Editing an antibody Fv against an E. coli autotransporter

The target was an autotransporter from Escherichia coli, possibly just one domain of the full protein. The site ran across strands carrying I30, L32, E47 and H49 and into loops carrying E16, Y34, K51, F53, E69 and M70, a mixture of hydrophobic and charged side chains.

The wording for outcomes below needs one caveat: every structure and binding result came from a computer prediction, and none was measured.

Target sequence: MATALYSPIALASTVEYGETVDGVVLEKDIQLVYGTANNTKINPGGEQHIKEFGVSSNTEIKGGYQYIEMNGTAEYSVLNDGYQIVQMGGAANQTTLNNGVLQVYGAANDPTIKGGRLIVEKDGITVLAAIEKGGLLEVKEGD

Starting Fv: VH: EVQLQQSGPELVQPGASVKISCKTSGYTNDKYYIHWVKQSHGKSLEWIGGIYSLNGATSYKQSFKDKATLTVDKSSSTAYMELNSLTSEDSAVYYCATYSFNYWGQGTLVTVSA VL: DILLTQSPAILSVSPGERVSFSCRASQSVGHQLHWFQQRINGSPRLLIEYALVPRSGIPSRFSGSGSGTDFTLTINSVESEDIADYYCQQTKQEPLTFGSGTKLEIK

Folding the sequences together gives this model.
């Protein structure tokens, strides 16, 4: 009974400026990253929001969402299912896309697309994308 | 800590233009996004648009596209909003805010009177 | 545009009471719904991000719940300093929109 009514994300949800966390697993949880998050695992229902000046490294996306917001940066993410969404002013560096959707309104630098879909939206930029057999590139209006 | 300091109140005549400033401080780099929000007396908040400092890219609510012009001066870390062809319906408090809305300016009162 | 409907327009409660603010979106915004407090003559203050996550420094009596279209801000035990207008806001899509607000009064 008590565990069914417990709110699991209220206590571990924010990485504040100057803080670093490591190895957090998100399951129906929301992580807000103003500081630094290393080795986060995003399962279905999980959300990581990399806020202004926030940095994530080595995030594994396994069916949830990683949002990279204005001035946020994600380094070395691995997308195995789910979504990486790079908003205007955000940057995803060296993402490996094995499956799922990488959607770019900002910048995706040096992504490796082994499967799934890379979608470059209006004003989105990708640089030095390596698209392997099984990957799909879509480029939308204004590009 | 990020701080947004807006220019002071404006009393203007109908048909005139006004330019409101929003000076940013506390950013660790010159890449920031500023939202602008209108609040008429006794009314809710209305998003006008925003501007990215790096490339000057703007986004506007459709109803403000012909009313507001957003600019940024990177050398002074100041964002601006110009409102043109003022009418009494433009009388409001105008706010600037950071991308996440976690920091807001103090507001600039614009009063349009005959 | 995504319309946010807040109800009621005015909440009048006694100190120490639990109060809930409702925000309903015209279409799903997932968790991209945020709550703001605005005291008289003040700027809006971000209270709750992403429907659920209190900002650092917000009193623990504030909490948020909901996803999709139906959202609630709750003050567990109202204090006199909580007299303010409360707004919801969605950031799922442009134009960004705010609700009409709920005024909290203390009897």
């Amino acid at each position: 009974m008590a565990t069914a009514l417990y709110s699991p994300i209220a206590l571990a949800s924010t990485v504040e400026y100057g803080e670093t966390v490591d190895g957090v697993v998100l399951e129906k949880d929301i992580q807000l990253v103003y500081g630094t998050a290393n080795n986060t695992k995003i399962n279905p229902g999980g959300e990581q929001h990399i806020k202004e000046f926030g940095v994530s490294s080595n995030t594994e996306i396994k069916g949830g969402y990683q949002y990279i917001e204005m001035n946020g940066t994600a380094e070395y993410s691995v997308l195995n299912d789910g979504y990486q969404i790079v908003q205007m002013g955000g940057a995803a560096n060296q993402t490996t896309l094995n499956n799922g959707v990488l959607q770019v309104y900002g910048a995706a630098n040096d992504p490796t697309i082994k499967g799934g879909r890379l979608i470059v939206e209006k004003d989105g930029i990708t640089v030095l994308a390596a698209i392997e057999k099984g990957g799909l590139l879509e480029v939308k209006e204004g590009d | 800590e990020v701080q947004l300091q807006q220019s002071g109140p404006e009393l203007v005549q109908p048909g005139a233009s006004v330019k409101i400033s929003c000076k940013t401080s506390g950013y660790t780099n010159d890449k920031y996004y500023i939202h602008w929000v209108k609040q008429s007396h006794g009314k809710s908040l209305e998003w006008i648009g925003g501007i990215y400092s790096l490339n000057g890219a703007t986004s506007y609510k459709q109803s403000f596209k012909d009313k507001a012009t957003l600019t940024v001066d990177k050398s002074s870390s100041t964002a601006y909003m110009e409102l043109n062809s003022l009418t009494s319906e433009d009388s409001a408090v105008y706010y600037c805010a950071t991308y996440s809305f976690n920091y807001w300016g103090q507001g600039t009162l614009v009063t349009v009177s005959a | 545009d995504i319309l946010l409907t807040q109800s009621p327009a005015i909440l009048s409660v006694s100190p120490g009471e639990r109060v809930s603010f409702s925000c309903r979106a015209s279409q799903s915004v997932g968790h991209q719904l945020h709550w703001f407090q605005q005291r008289i003559n003040g700027s809006p203050r971000l209270l709750i991000e992403y429907a659920l996550v209190p900002r650092s420094g917000i009193p623990s009596r504030f909490s948020g719940s909901g996803s999709g279209t139906d959202f609630t801000l709750t003050i567990n035990s109202v204090e006199s300093e909580d007299i303010a207008d409360y707004y919801c806001q969605q950031t799922k899509q442009e134009p960004l929109t705010f609700g009409s607000g709920t005024k909290l009064e203390i009897k």

Binder residues are marked HC (heavy chain) or LC (light chain), and unmarked residues belong to the target. Numbering is sequential along each chain, with no antibody scheme applied. Each step made an edit to the running best and was compared with it.

The first step was HC Y32P, in CDR-H1, where the tyrosine only grazed E52 and N71. The variant outperformed the starting design in silico by a wide margin and became the running best. Proline itself just brushed E52, F53 and N71, but the backbone of neighbouring HC Y33 gained a hydrogen bond to E52, HC Y52 packed against N71, and HC S100 against Y34. LC E49 lost its salt bridge to K51. Since proline restricts the backbone, it probably helped by holding the loop in a suitable shape.

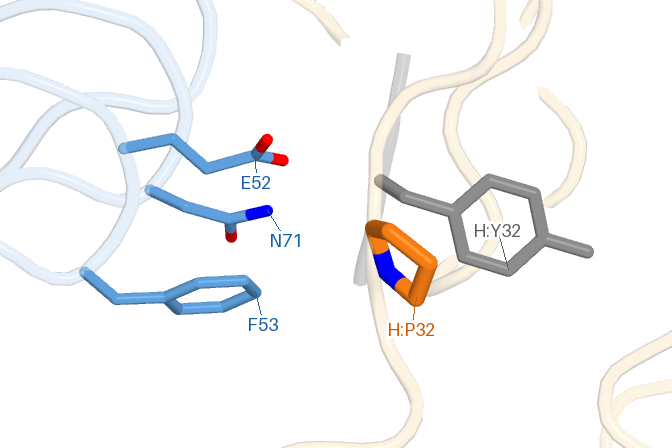
HC Y32P beside E52, F53 and N71, with the old side chain gray, the new one orange and target residues blue. The close-ups each come from a single predicted structure, whose polar contacts are dashed; the text goes by what most predictions agree on, which may be fewer bonds.

Next came HC N102Y in CDR-H3, replacing an asparagine that rested against Y34. It underperformed badly in silico and was dropped. The model could not place the complex reliably, so there were no new contacts to read. A bulky ring may simply have been too much for the space beside Y34.

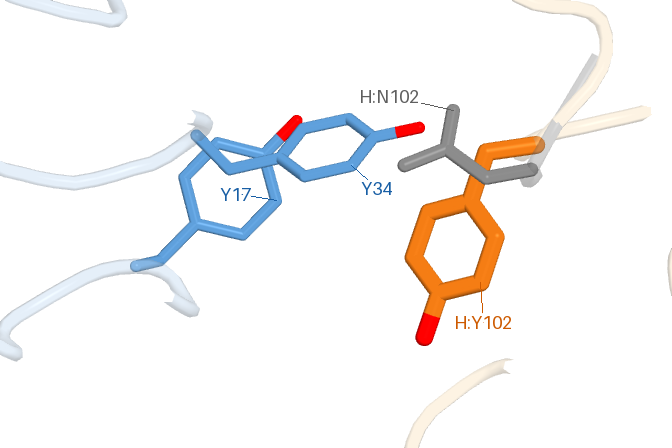
HC N102Y with target residues Y17 and Y34.

LC E49M changed a framework glutamate that lay against L32 and Y34 and hydrogen bonded to Y34. In silico it underperformed the running best by a long way, again with no dependable binding arrangement. Methionine could offer hydrophobic packing but no good substitute for the carboxylate, which suggested that the polar end of this side chain mattered.

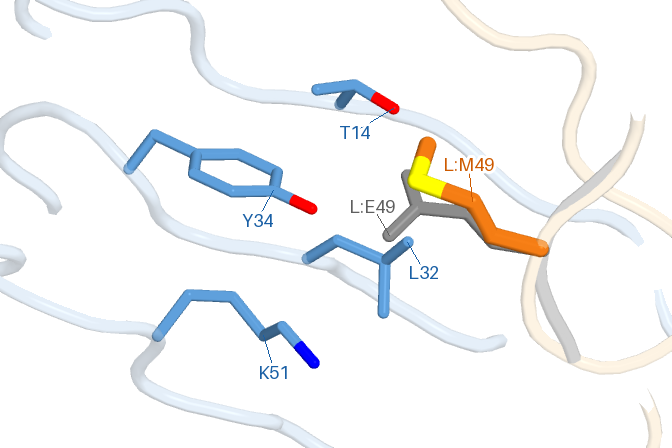
LC E49M with target residues T14, L32, Y34 and K51.

In CDR-H2, HC Y52N replaced a tyrosine that packed against M70 and N71 and hydrogen bonded to N71. This edit outperformed the running best in silico and was carried forward. The asparagine made only light contact with those residues. Elsewhere, HC Y27 gained a hydrogen bond to E52 and HC T28 settled against Y17, while the HC K31 backbone bond to N71 and LC L52 packing on I9 disappeared. Removing the ring perhaps let the heavy chain seat differently, to the benefit of CDR-H1.

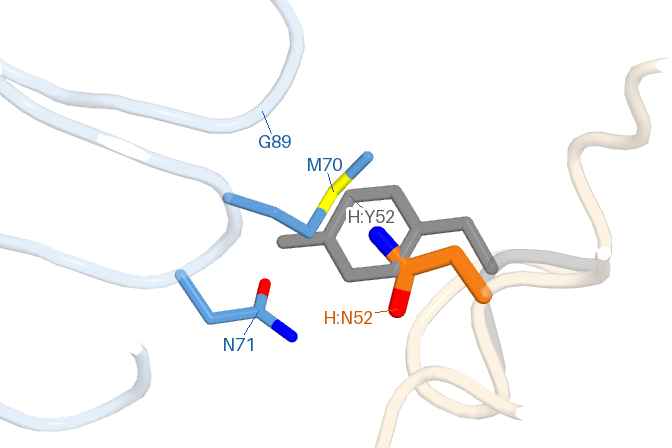
HC Y52N with target residues M70, N71 and G89.

HC N102D put a negative charge on a residue that by then only skimmed Y17 and Y34. The variant underperformed in silico and was set aside. Aspartate did hydrogen bond to Y17, and HC S100 to K51, but HC T28 came off Y17 and LC S56 lost its hydrogen bond to E16. The charge may have been unwelcome near acidic E16. Whatever the cause, new hydrogen bonds did not guarantee a better prediction.

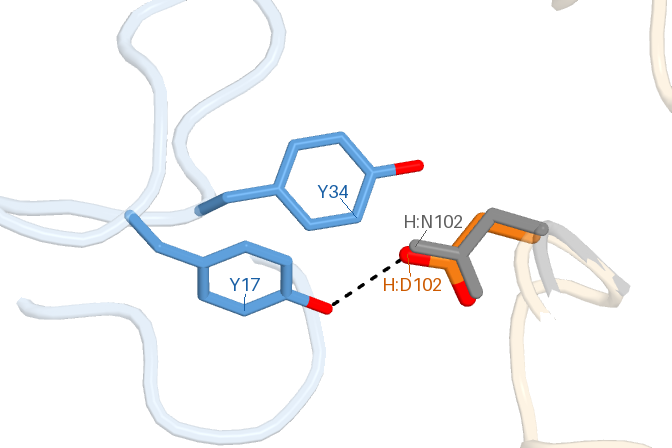
HC N102D with target residues Y17 and Y34.

LC Y50F removed the hydroxyl from a CDR-L2 tyrosine that packed against L32 and H49 and hydrogen bonded to K51 and E69. It performed about level with the running best in silico, so tyrosine stayed. Phenylalanine kept the packing and gave up the hydrogen bonds, while HC S100 picked up a bond to K51 and HC Y99 leaned on E69. The ring seemed to be the important part, with the heavy chain possibly compensating for the hydroxyl.

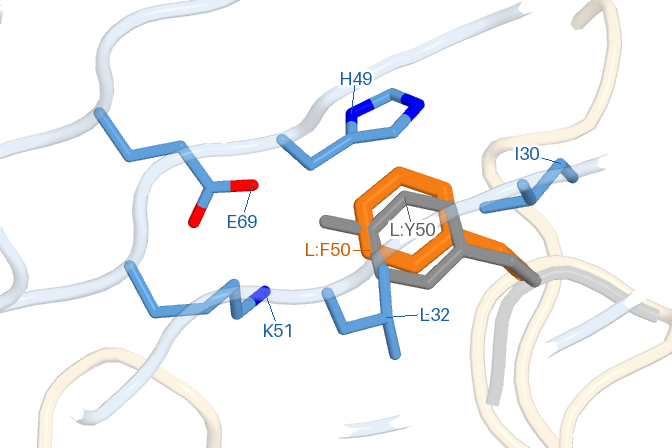
LC Y50F with target residues I30, L32, H49, K51 and E69.

Further along CDR-L2, LC R55V took out an arginine that formed a salt bridge with E16. The in silico result was essentially unchanged, and the edit was not kept. Valine had no lasting contact with the target, and LC S56 also let go of E16. Meanwhile HC N52 packed against M70, HC L54 against N71, and HC N102 hydrogen bonded to Y17. Either these offset the loss or the salt bridge was worth little, as is common for ion pairs exposed to water.

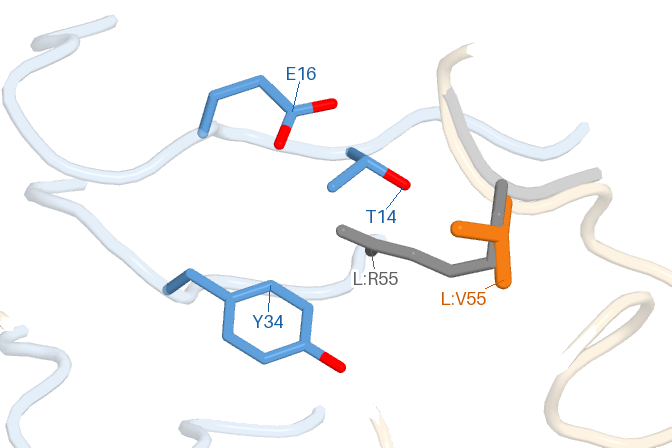
LC R55V with target residues T14, E16 and Y34.

HC P32V replaced the proline, which was in only faint contact with E52 and F53. It underperformed heavily in silico, and proline was retained. Valine actually packed against F53, and HC N102 against Y34, but the hydrogen bond from HC Y27 to E52 was lost. This fitted the idea that loop shape counted for more here than direct side-chain contact.

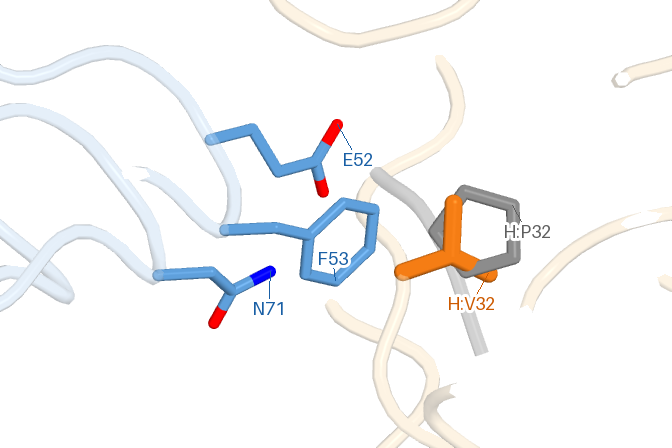
HC P32V with target residues E52, F53 and N71.

With LC Y50K, lysine took the place of the tyrosine lying on L32 and H49 and bonding to K51 and E69. The variant underperformed sharply in silico and yielded no trustworthy model of the complex. Lysine might in principle have paired with E69, but it removed the flat ring that phenylalanine had preserved and brought a positive charge close to K51. Either could have been responsible.

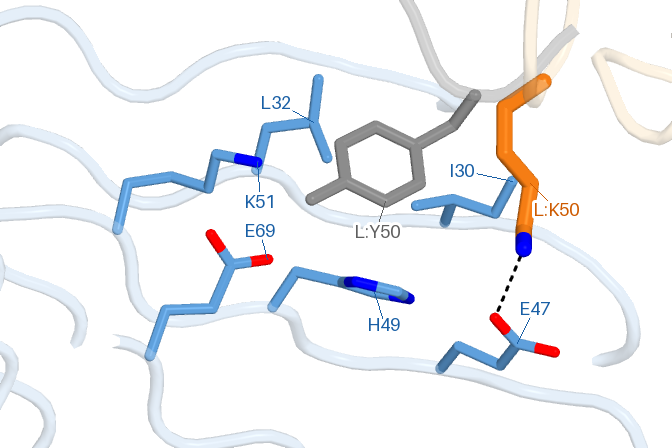
LC Y50K with target residues I30, L32, E47, H49, K51 and E69.

LC Q32F, in CDR-L1, changed a glutamine that had no consistent contact with the target. It outperformed in silico and became the new running best. The phenylalanine packed against H49 and Y67. Neighbouring LC H31 gained packing on E47, HC L54 met N71, and HC S100 hydrogen bonded to K51. The likely explanation was that an aromatic ring suited the ring-bearing side chains on these strands and covered surface that glutamine had left unused.

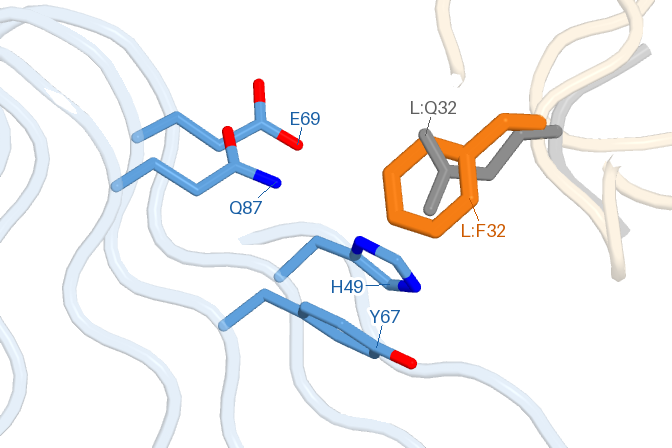
LC Q32F with target residues H49, Y67, E69 and Q87.

LC Y50R was then tried on the tyrosine, which now packed against K51 as well as L32 and H49 and still bonded to K51 and E69. Here the design underperformed by a large margin in silico, and its placement on the target was uncertain. Arginine has a flat end that can stack, yet it fared poorly as lysine had, pointing to a preference for an uncharged aromatic ring beside K51.

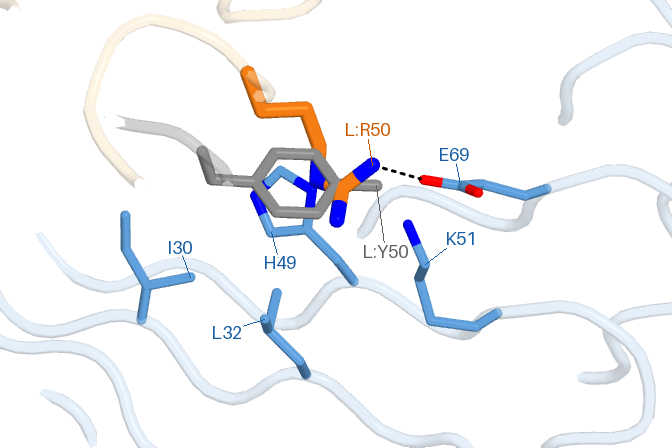
LC Y50R with target residues I30, L32, H49, K51 and E69.

HC N102A trimmed the asparagine that lightly touched Y17 and Y34. In silico, this underperformed the running best and was discarded. Alanine made no stable target contact. HC S100 lost its bond to K51, and LC R55 and LC S56 both lost E16, although losing E16 had been tolerated earlier. With larger, charged and smaller replacements all falling behind, asparagine may have been supporting the shape of CDR-H3, something its slight contacts could not confirm.

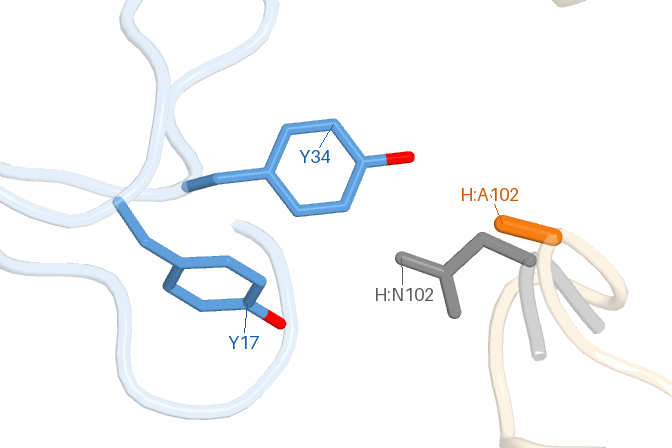
HC N102A with target residues Y17 and Y34.

At the end of CDR-L2, LC S56R replaced a serine that hydrogen bonded to E16. It matched the running best in silico, more or less, and serine remained. Arginine hydrogen bonded to the T14 backbone, lay against E16 and formed a salt bridge with E19. The cost of fixing a long, flexible side chain and stripping its water may have cancelled those gains.

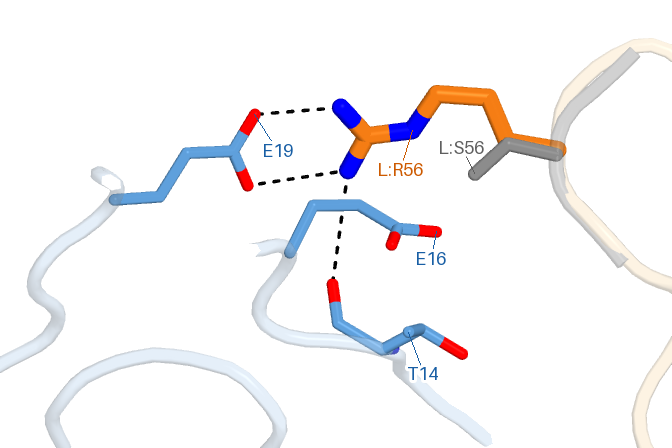
LC S56R with target residues T14, E16 and E19.

HC Y103I altered a CDR-H3 tyrosine that barely reached Y17. The edit underperformed in silico and was not adopted. Isoleucine made no sustained contact with the target. HC N102 gained packing on Y34, but HC Y27 lost its bond to E52, and HC N52 and HC L54 lost their hydrogen bond and packing, respectively, with N71. Such scattered changes suggested that the tyrosine helped position the heavy chain loops.

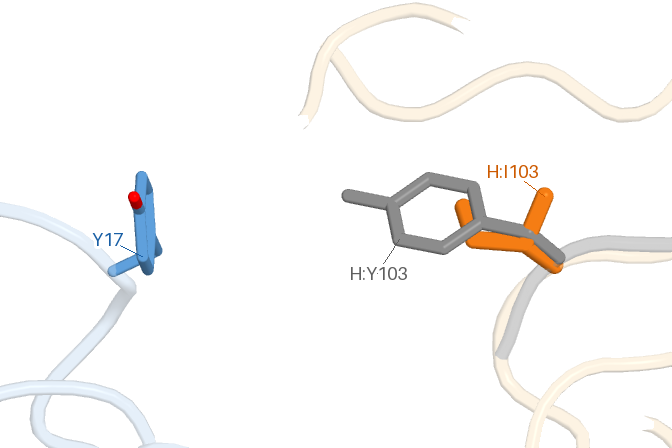
HC Y103I with target residue Y17.

HC P32F put an aromatic ring in place of the proline that brushed E52 and F53. The result underperformed severely in silico. Phenylalanine only grazed E52 and N71, much as the original tyrosine had, and HC Y27 lost its bond to E52, HC T28 its packing on Y17, and HC N52 its bond to N71. Tyrosine, valine and phenylalanine had all trailed proline, strengthening the case for a backbone effect.

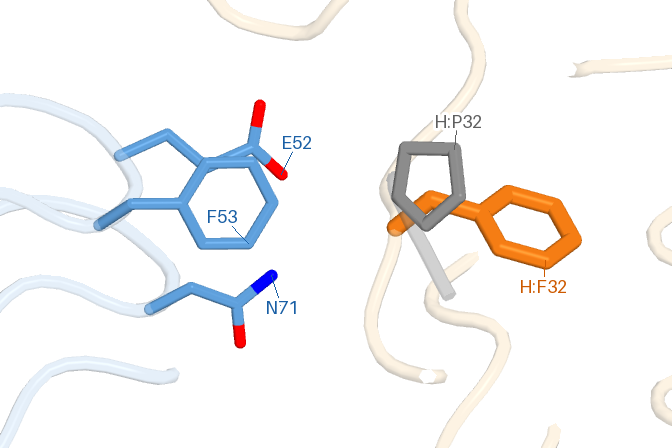
HC P32F with target residues E52, F53 and N71.

LC E49Y swapped out the framework glutamate, still packed against L32 and Y34 and hydrogen bonded to Y34. It greatly underperformed in silico, with no convincing placement of the antibody. Tyrosine can hydrogen bond, but it is bulkier and lacks the charge. Together with the methionine result, this suggested a need for the carboxylate near Y34 and K51, even though the salt bridge to K51 had gone with the first edit.

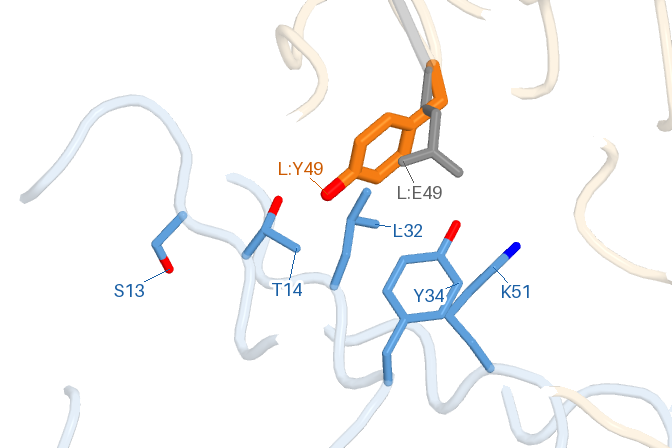
LC E49Y laid onto the earlier design's pose, with target residues S13, T14, L32, Y34 and K51.

The best design overall was HC Y32P + HC Y52N + LC Q32F, which far outperformed the starting Fv in silico and had a confidently predicted interface.

Final Fv: VH: EVQLQQSGPELVQPGASVKISCKTSGYTNDKPYIHWVKQSHGKSLEWIGGINSLNGATSYKQSFKDKATLTVDKSSSTAYMELNSLTSEDSAVYYCATYSFNYWGQGTLVTVSA VL: DILLTQSPAILSVSPGERVSFSCRASQSVGHFLHWFQQRINGSPRLLIEYALVPRSGIPSRFSGSGSGTDFTLTINSVESEDIADYYCQQTKQEPLTFGSGTKLEIK

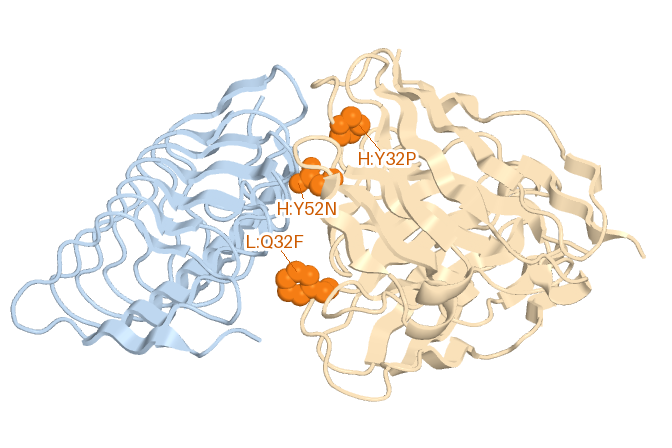
The whole final complex, with the target pale blue, the binder pale orange and side chains that differ from the start as orange spheres.

Taken together, the predictions favored a light chain that covered the target's strands with aromatic rings: phenylalanine at LC 32 against H49 and Y67, and tyrosine or phenylalanine at LC 50 against L32 and H49. Beside them, they favored glutamate at LC 49 facing Y34. On the heavy chain, they favored proline at HC 32, a small polar asparagine over tyrosine at HC 52 near N71, and keeping HC N102 and HC Y103. The modelled interface also rested on HC Y27, HC Y33, HC Y99, HC S100, LC H31 and LC V53, though none of these was edited.

The changes to avoid, by the same predictions, were a positive charge at LC 50, methionine or tyrosine at LC 49, and replacing residues at HC 32, HC 102 or HC 103 just because they hardly touched the target. Removing or adding a salt bridge at LC 55 or LC 56, near E16 and E19, made little difference to predicted binding.